Student: The target is a bacterial putative toxin-antitoxin system toxin component of the PIN family: MKIVLDTNVLISSILIEGSITDIALTKAEKYHDILCSDKIYGELVKALMLPKFDKYISRYRRKKFMESFENRATFVKVEEVINACRDPKDNMFLELAVSAKADLIITGDKDLLELNPFRGTQIISPKEFIEQI

The starting nanobody, numbered sequentially along its chain, is: QVQLQESGGGLVQAGGSLRLSCAASGSVDQILGGGWYRQAPGKQRELVAHSSILGSLKYADSVKGRFTISRDNAKNTVYLQMNSLKPEDTAVYYCNAKVYGDDGYSRKYWGQGTQVTVSS

Predicted structure:
Amino acid sequence: MKIVLDTNVLISSILIEGSITDIALTKAEKYHDILCSDKIYGELVKALMLPKFDKYISRYRRKKFMESFENRATFVKVEEVINACRDPKDNMFLELAVSAKADLIITGDKDLLELNPFRGTQIISPKEFIEQI
Amino acid sequence: QVQLQESGGGLVQAGGSLRLSCAASGSVDQILGGGWYRQAPGKQRELVAHSSILGSLKYADSVKGRFTISRDNAKNTVYLQMNSLKPEDTAVYYCNAKVYGDDGYSRKYWGQGTQVTVSS
Repeated sequence: MKIVLDTNVLISSILIEGSITDIALTKAEKYHDILCSDKIYGELVKALMLPKFDKYISRYRRKKFMESFENRATFVKVEEVINACRDPKDNMFLELAVSAKADLIITGDKDLLELNPFRGTQIISPKEFIEQI
Repeated sequence: QVQLQESGGGLVQAGGSLRLSCAASGSVDQILGGGWYRQAPGKQRELVAHSSILGSLKYADSVKGRFTISRDNAKNTVYLQMNSLKPEDTAVYYCNAKVYGDDGYSRKYWGQGTQVTVSS
């Protein structure tokens, strides 16, 4: 399946080994096609390199994670403009999903989950993804 | 649909320089990121240099300070400037790049390889 991961799911996966988000990312990498856009990747890198993470996750581990993700993800040029989210920063996940005809968006964000389904894309939690997919 | 073509290899004396080029052609919109790998006879292919999508650079320890990776997005070309060459740098050099095709999707490609031979 073609899958879009919320940046918070990605960040959470590296923070806690064995977490629901870590398991979800591992499953997505092993069995599915993870999609990304230039905008999403830029925001992910900016967020992961914030100094507040220095005492939790080494810069080396964060760089290795970003290198692995960049290598594994399929990048898609986004053609769509969407204004459906309460937080405008979250529109980028919908824009990617519509542009790529993604099967899933995986997120813990209730505002995104409430938009399920969005133009043929299912929006589900990491827990639902692990249990049902 | 997309092809990567290396050039600039050849025979050079130790201490010399070469510049490798890797041009993307065909249904190419843009190079996203790319790098150079090398393989000597009887050895595994190893990373030499890589430029990430956001421009972060990575070099093998054995080439740091001697080799420089660069990219010209207007020409869809990745370069490797190789200075102070040593006999140990003798290998086939392969380009690897992630490229947006005309369909808007990225894919990874390998070039055919170019021989670099450094004589003592």

Tutor: Every structure and outcome here is a computed prediction, not a laboratory measurement.

Student: In CDR3, the binder's Ser106 hydrogen-bonds to the backbone of target Phe75 and rests against that residue. Does p.Ser106Gln reduce predicted affinity?

Tutor: Yes, sharply. No reliable binding arrangement emerges. Glutamine may be too long for a spot where the backbones meet.

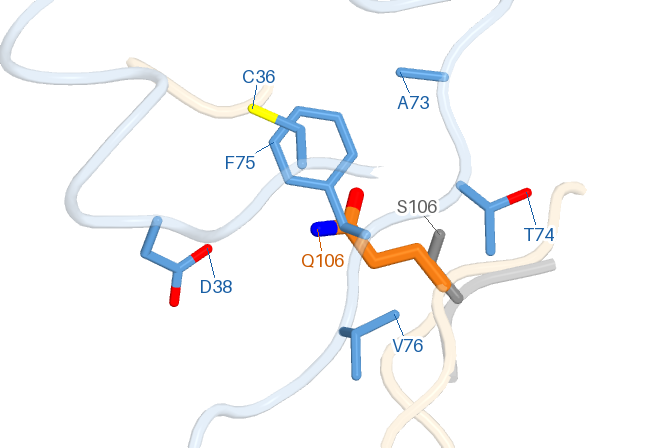
The p.Ser106Gln variant overlaid on the earlier pose near target Phe75, with the old side chain gray, the new orange and target residues blue. Throughout, dashed lines are the polar contacts of just the one model drawn; the text counts only contacts that most of the models share.

Student: The binder's Gln30, in CDR1, grazes target Lys77, and Lys108, in CDR3, hydrogen-bonds to target Asn71. Will p.Gln30Ser with p.Lys108Asn let it engage more strongly?

Tutor: No, about as strongly, by prediction, so neither is kept. Ser30 still only grazes Lys77. Asn108 bonds to Asn71, including its backbone, and binder Lys98 settles against target Asn71 and Phe75, without evident benefit.

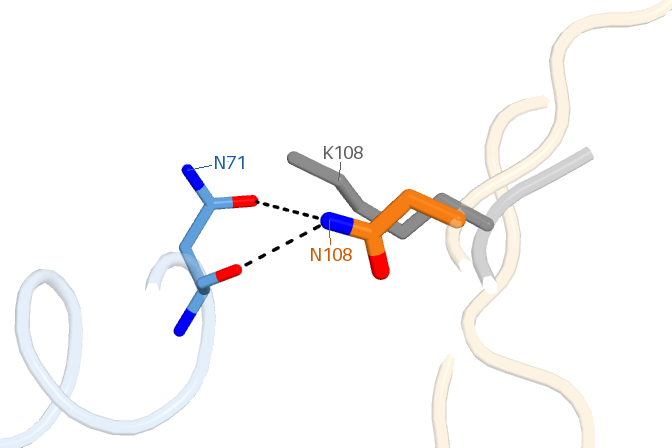
The p.Lys108Asn swap beside target Asn71.

Student: Back at Ser106, bonded to target Phe75, is the p.Ser106Val variant a stronger binder than the running best, or a weaker one?

Tutor: A far weaker one, in the prediction, with no dependable placement. Valine is branched and has no hydroxyl. Together with glutamine, it suggests this position needs something both small and polar.

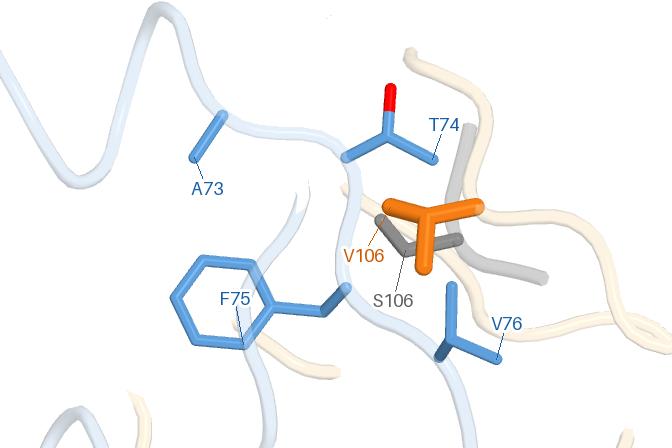
The p.Ser106Val variant overlaid on the earlier pose near target Thr74, Phe75 and Val76.

Student: Tyr105, in CDR3, lies against target Val76 and Ala100 and hydrogen-bonds to the latter's backbone. True or false: p.Tyr105Asn changes binding very little.

Tutor: False; predicted binding deteriorates greatly, and the complex becomes uncertain. Small, polar asparagine probably cannot cover this nonpolar patch.

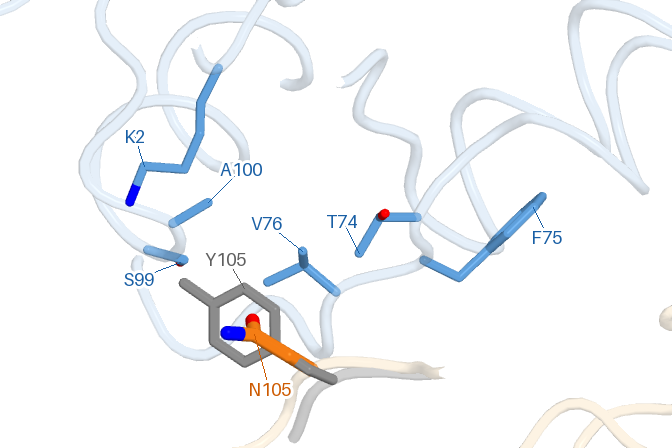
The p.Tyr105Asn swap near target Val76 and Ala100.

Student: Lys58, in CDR2, forms a salt bridge with target Glu67, close to the target's positive Lys64. Does p.Lys58Arg raise, lower or preserve binding?

Tutor: It is predicted to preserve it, and lysine stays. Arginine keeps the bridge and avoids the close approach to Lys64, so either positive side chain seems adequate.

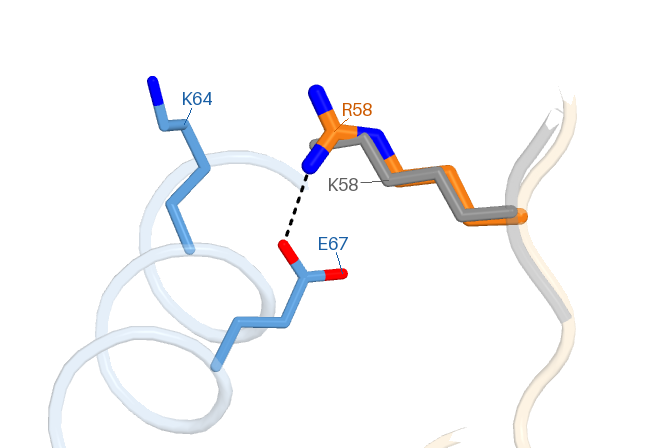
The p.Lys58Arg swap with target Lys64 and Glu67.

Student: How would p.Tyr105Leu, replacing the ring against target Val76 and Ala100, change engagement?

Tutor: Modelled engagement is about unchanged, and tyrosine stays. Leucine keeps Val76 but loses Ala100, while binder Asp29 leans onto target Lys77. Given asparagine's result, nonpolar bulk appears to matter more than tyrosine's hydrogen bond.

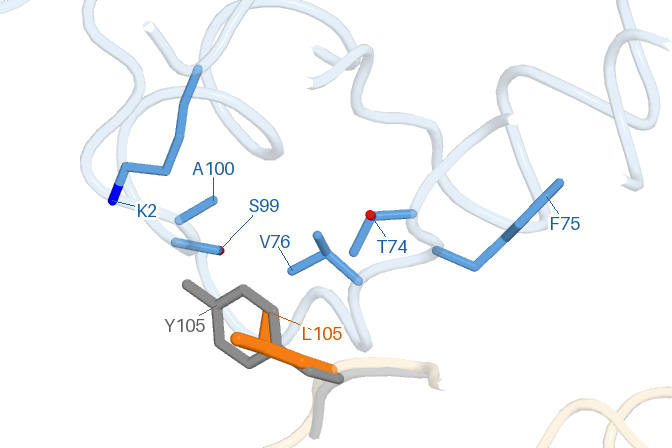
The p.Tyr105Leu swap near target Val76 and Ala100.

Student: Ile53, in CDR2, touches target Glu70 and Phe75, and its backbone hydrogen-bonds to Glu70. Does p.Ile53Phe reduce affinity?

Tutor: Yes, it reduces predicted affinity. Phenylalanine keeps those contacts and also reaches target Asp38 and Tyr41. The contacts don't explain the loss, though crowding is possible.

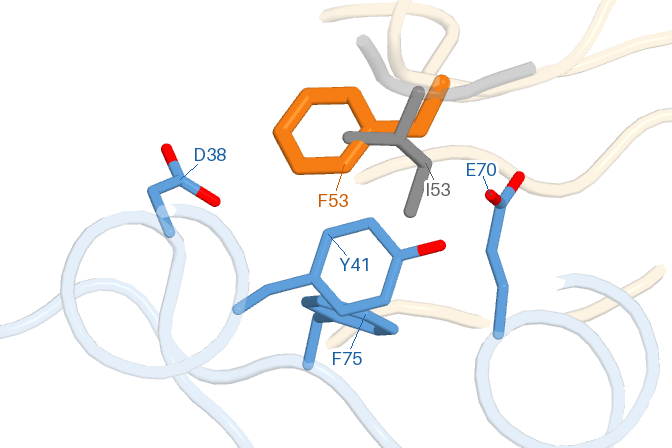
The p.Ile53Phe swap among target Asp38, Tyr41, Glu70 and Phe75.

Student: Leu32, in CDR1, brushes target Asp38 and Phe75. Tyr100, in CDR3, hydrogen-bonds to Asp38 and lies across it and target Phe75, Val76 and Lys77. Will p.Leu32Gln with p.Tyr100Met make the binder engage more strongly?

Tutor: No, much less strongly, as computed. Gln32 remains peripheral, and Met100 keeps only Phe75 and Val76, while binder Lys108 adds contact with target Asn71. Losing tyrosine's broad ring is a plausible cause, but the swaps aren't separated.

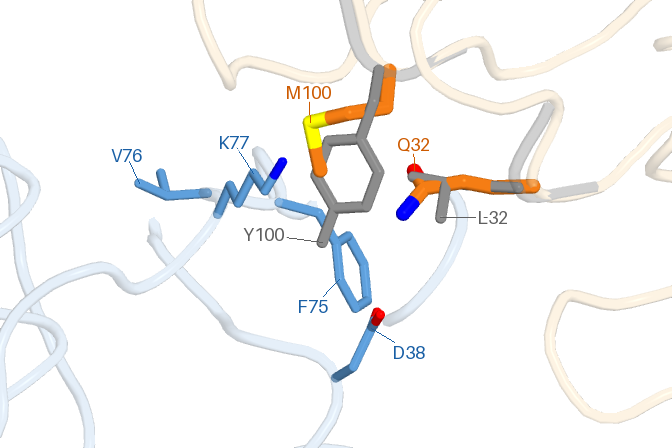
The p.Tyr100Met and p.Leu32Gln swaps with target Asp38, Phe75, Val76 and Lys77.

Student: Tyr105 still covers target Val76 and Ala100, and Lys108 bonds to target Asn71. Does p.Tyr105Phe with p.Lys108Asn give a stronger or a weaker binder?

Tutor: A stronger predicted binder, which becomes the running best. Phe105 gives up the hydrogen bond but extends its packing to target Thr74. Asn108 again adds a bond to Asn71's backbone, and binder Lys98 meets Asn71 and Phe75. The earlier round with Asn108 was neutral, which hints at phenylalanine, but neither swap appears alone.

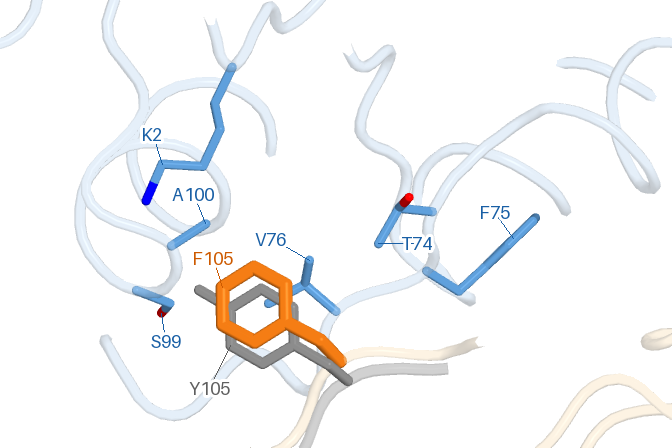
The p.Tyr105Phe swap near target Thr74, Val76 and Ala100.

Student: Gly33, in CDR1, has no stable contact with the target. True or false: p.Gly33Thr changes binding very little.

Tutor: False; predicted binding improves, and the swap is carried forward. Thr33 rests against target Glu70, and binder His50 now hydrogen-bonds to that glutamate. Threonine probably fills a gap and helps position the histidine.

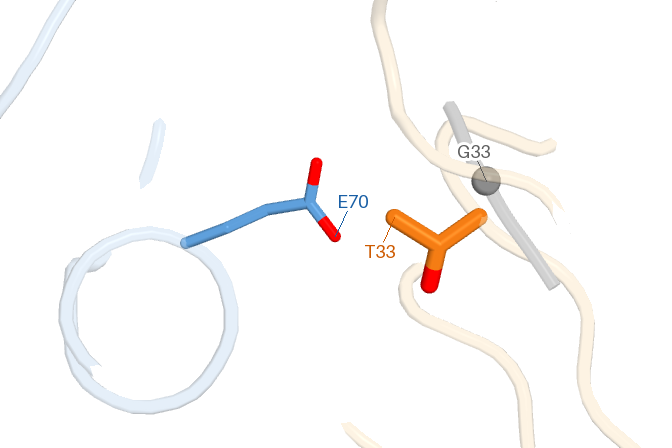
The p.Gly33Thr swap beside target Glu70.

Student: With Thr33 against target Glu70 and Phe105 against target Thr74, Val76 and Ala100, does p.Thr33Ser plus p.Phe105Tyr raise, lower or preserve binding?

Tutor: It lowers predicted binding. Ser33 hardly reaches Glu70, and Tyr105 regains its bond to Ala100's backbone but packs only against Val76. Both give up nonpolar contact, so either could be responsible.

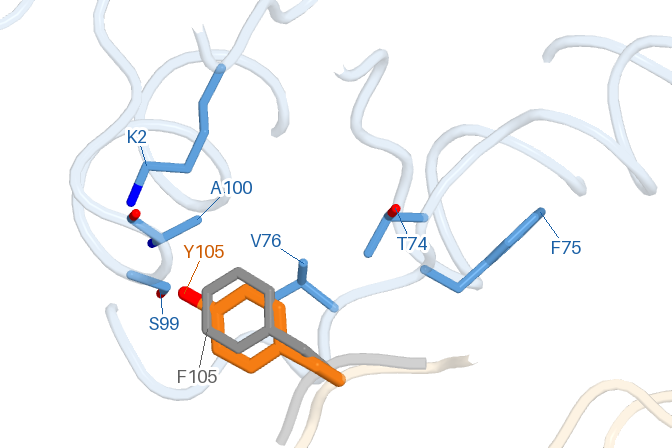
The p.Phe105Tyr swap near target Thr74, Val76 and Ala100.

Student: His50, in CDR2, bonds to target Glu70, and Gly104, in CDR3, pairs backbone to backbone with target Lys77. How would p.His50Ser with p.Gly104Ala change engagement?

Tutor: It greatly weakens predicted engagement, leaving no trustworthy pose. Serine may fall short of Glu70, or alanine may strain a turn that suits glycine; this round cannot distinguish them.

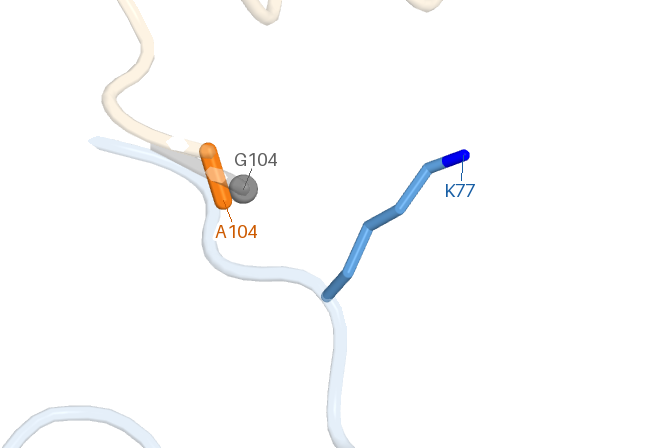
The p.Gly104Ala swap near target Lys77, with the variant overlaid on the earlier pose.

Student: Leu32 now rests on target Phe75. Does p.Leu32Arg reduce affinity?

Tutor: Yes, the predicted drop is large. Arg32 forms salt bridges with target Asp38 and Glu70, binder Gln30 bonds to target Lys77, and binder Ile53 reaches Asp38. But Glu70 loses its packing with binder Thr33 and Ile53 and its bond to His50. Arginine seems to displace better partners.

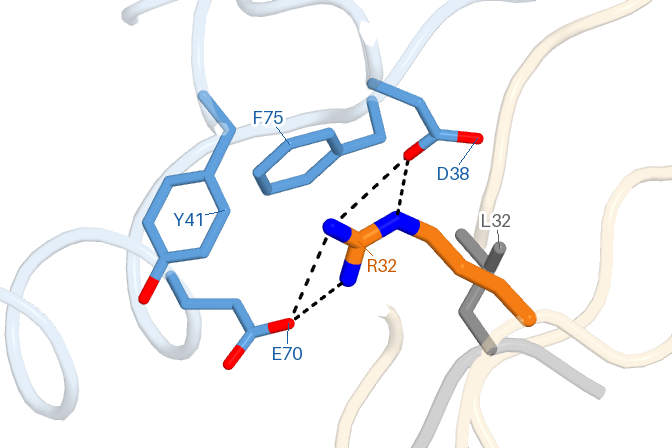
The p.Leu32Arg swap among target Asp38, Tyr41, Glu70 and Phe75.

Student: Lys98, in CDR3, hydrogen-bonds to the backbone of target Glu70, Asn71 and Ala73 and touches Asn71 and Phe75. Phe105 covers target Thr74, Val76 and Ala100. Will p.Lys98Asp with p.Phe105Trp let the binder engage more strongly?

Tutor: No, far less strongly in the prediction, with no convincing complex. Aspartate cannot donate hydrogen bonds to backbone carbonyls as lysine does, and tryptophan may be oversized. Either could account for it.

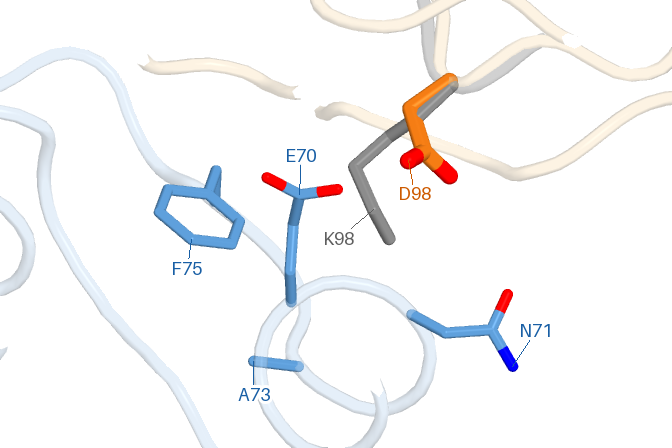
The p.Lys98Asp swap near target Glu70, Asn71, Ala73 and Phe75, with the variant overlaid on the earlier pose.

Student: Asp29, in CDR1, forms a salt bridge with target Lys77. Is the p.Asp29Asn variant a stronger or a weaker binder?

Tutor: Neither; it is expected to bind equivalently, and aspartate stays. Asn29 hydrogen-bonds to Lys77 and lies against it, so the charge appears dispensable.

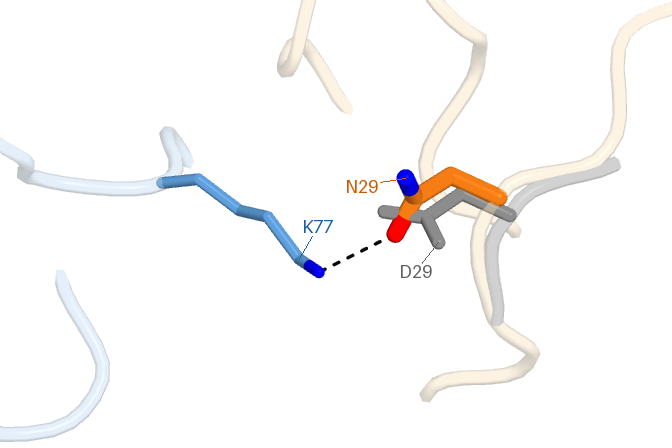
The p.Asp29Asn swap beside target Lys77.

Student: Leu32 is still against target Phe75. True or false: p.Leu32Ala changes binding very little.

Tutor: False; computed binding improves, making this the running best. Ala32 has no lasting target contact, and binder Tyr100 loses its bond to target Asp38, but binder Gln30 now bonds to and packs against target Lys77. Removing bulk may let CDR1 settle without disturbing the partners of Glu70.

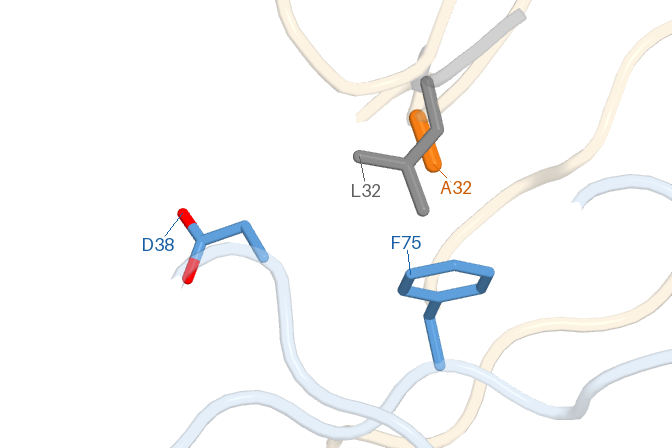
The p.Leu32Ala swap near target Asp38 and Phe75.

Student: Tyr100 lies across target Phe75, Val76 and Lys77, and Gly104 pairs with Lys77's backbone. Does p.Tyr100His with p.Gly104Asn raise, lower or preserve binding?

Tutor: It lowers predicted binding substantially. His100 touches the same residues, and Asn104 keeps the pairing while adding packing on Lys77 and a bond to target Glu79. Binder Ile53 also reaches target Asp38. These contacts don't account for the decline, and neither swap is isolated.

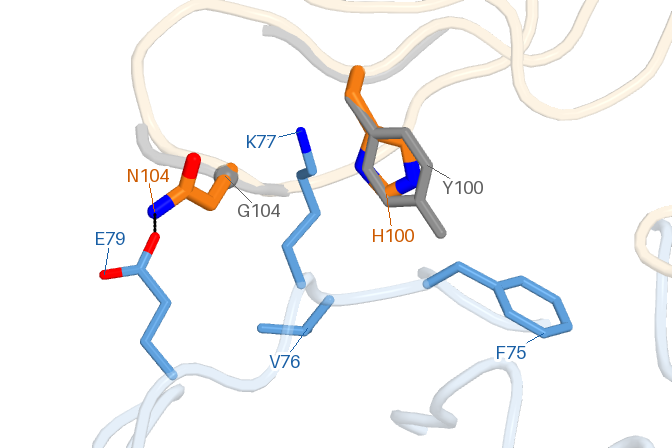
The p.Tyr100His and p.Gly104Asn swaps with target Phe75, Val76, Lys77 and Glu79.

Student: Which design is best overall?

Tutor: The one carrying p.Leu32Ala, p.Gly33Thr, p.Tyr105Phe and p.Lys108Asn. It is predicted to bind far better than the start, with a confidently modelled interface: QVQLQESGGGLVQAGGSLRLSCAASGSVDQIATGGWYRQAPGKQRELVAHSSILGSLKYADSVKGRFTISRDNAKNTVYLQMNSLKPEDTAVYYCNAKVYGDDGFSRNYWGQGTQVTVSS

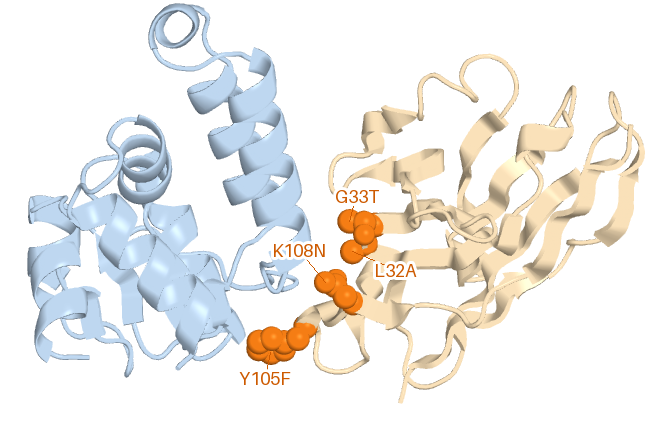
The final complex, with the target pale blue, the binder pale orange and the changed side chains as orange spheres.

Student: What does this target want from a binder?

Tutor: The predictions favor a CDR3 running along target Thr74 to Lys77, with small, polar Ser106 at the backbone pairing and a nonpolar side chain at 105, where phenylalanine features in the best design. They also support keeping Lys98 for the target's backbone carbonyls, Tyr100 for packing and Gly104 for pairing with Lys77, though those change only alongside other swaps.

Around target Glu70, they favor the binder's Thr33, His50 and Ile53, with small alanine at 32. There seems to be more freedom at the edges: lysine or arginine at 58, aspartate or asparagine at 29, and a polar partner for target Asn71 at 108.

They disfavor glutamine or valine at 106, asparagine at 105, phenylalanine at 53 and arginine at 32, where new salt bridges come at the expense of existing contacts with Glu70.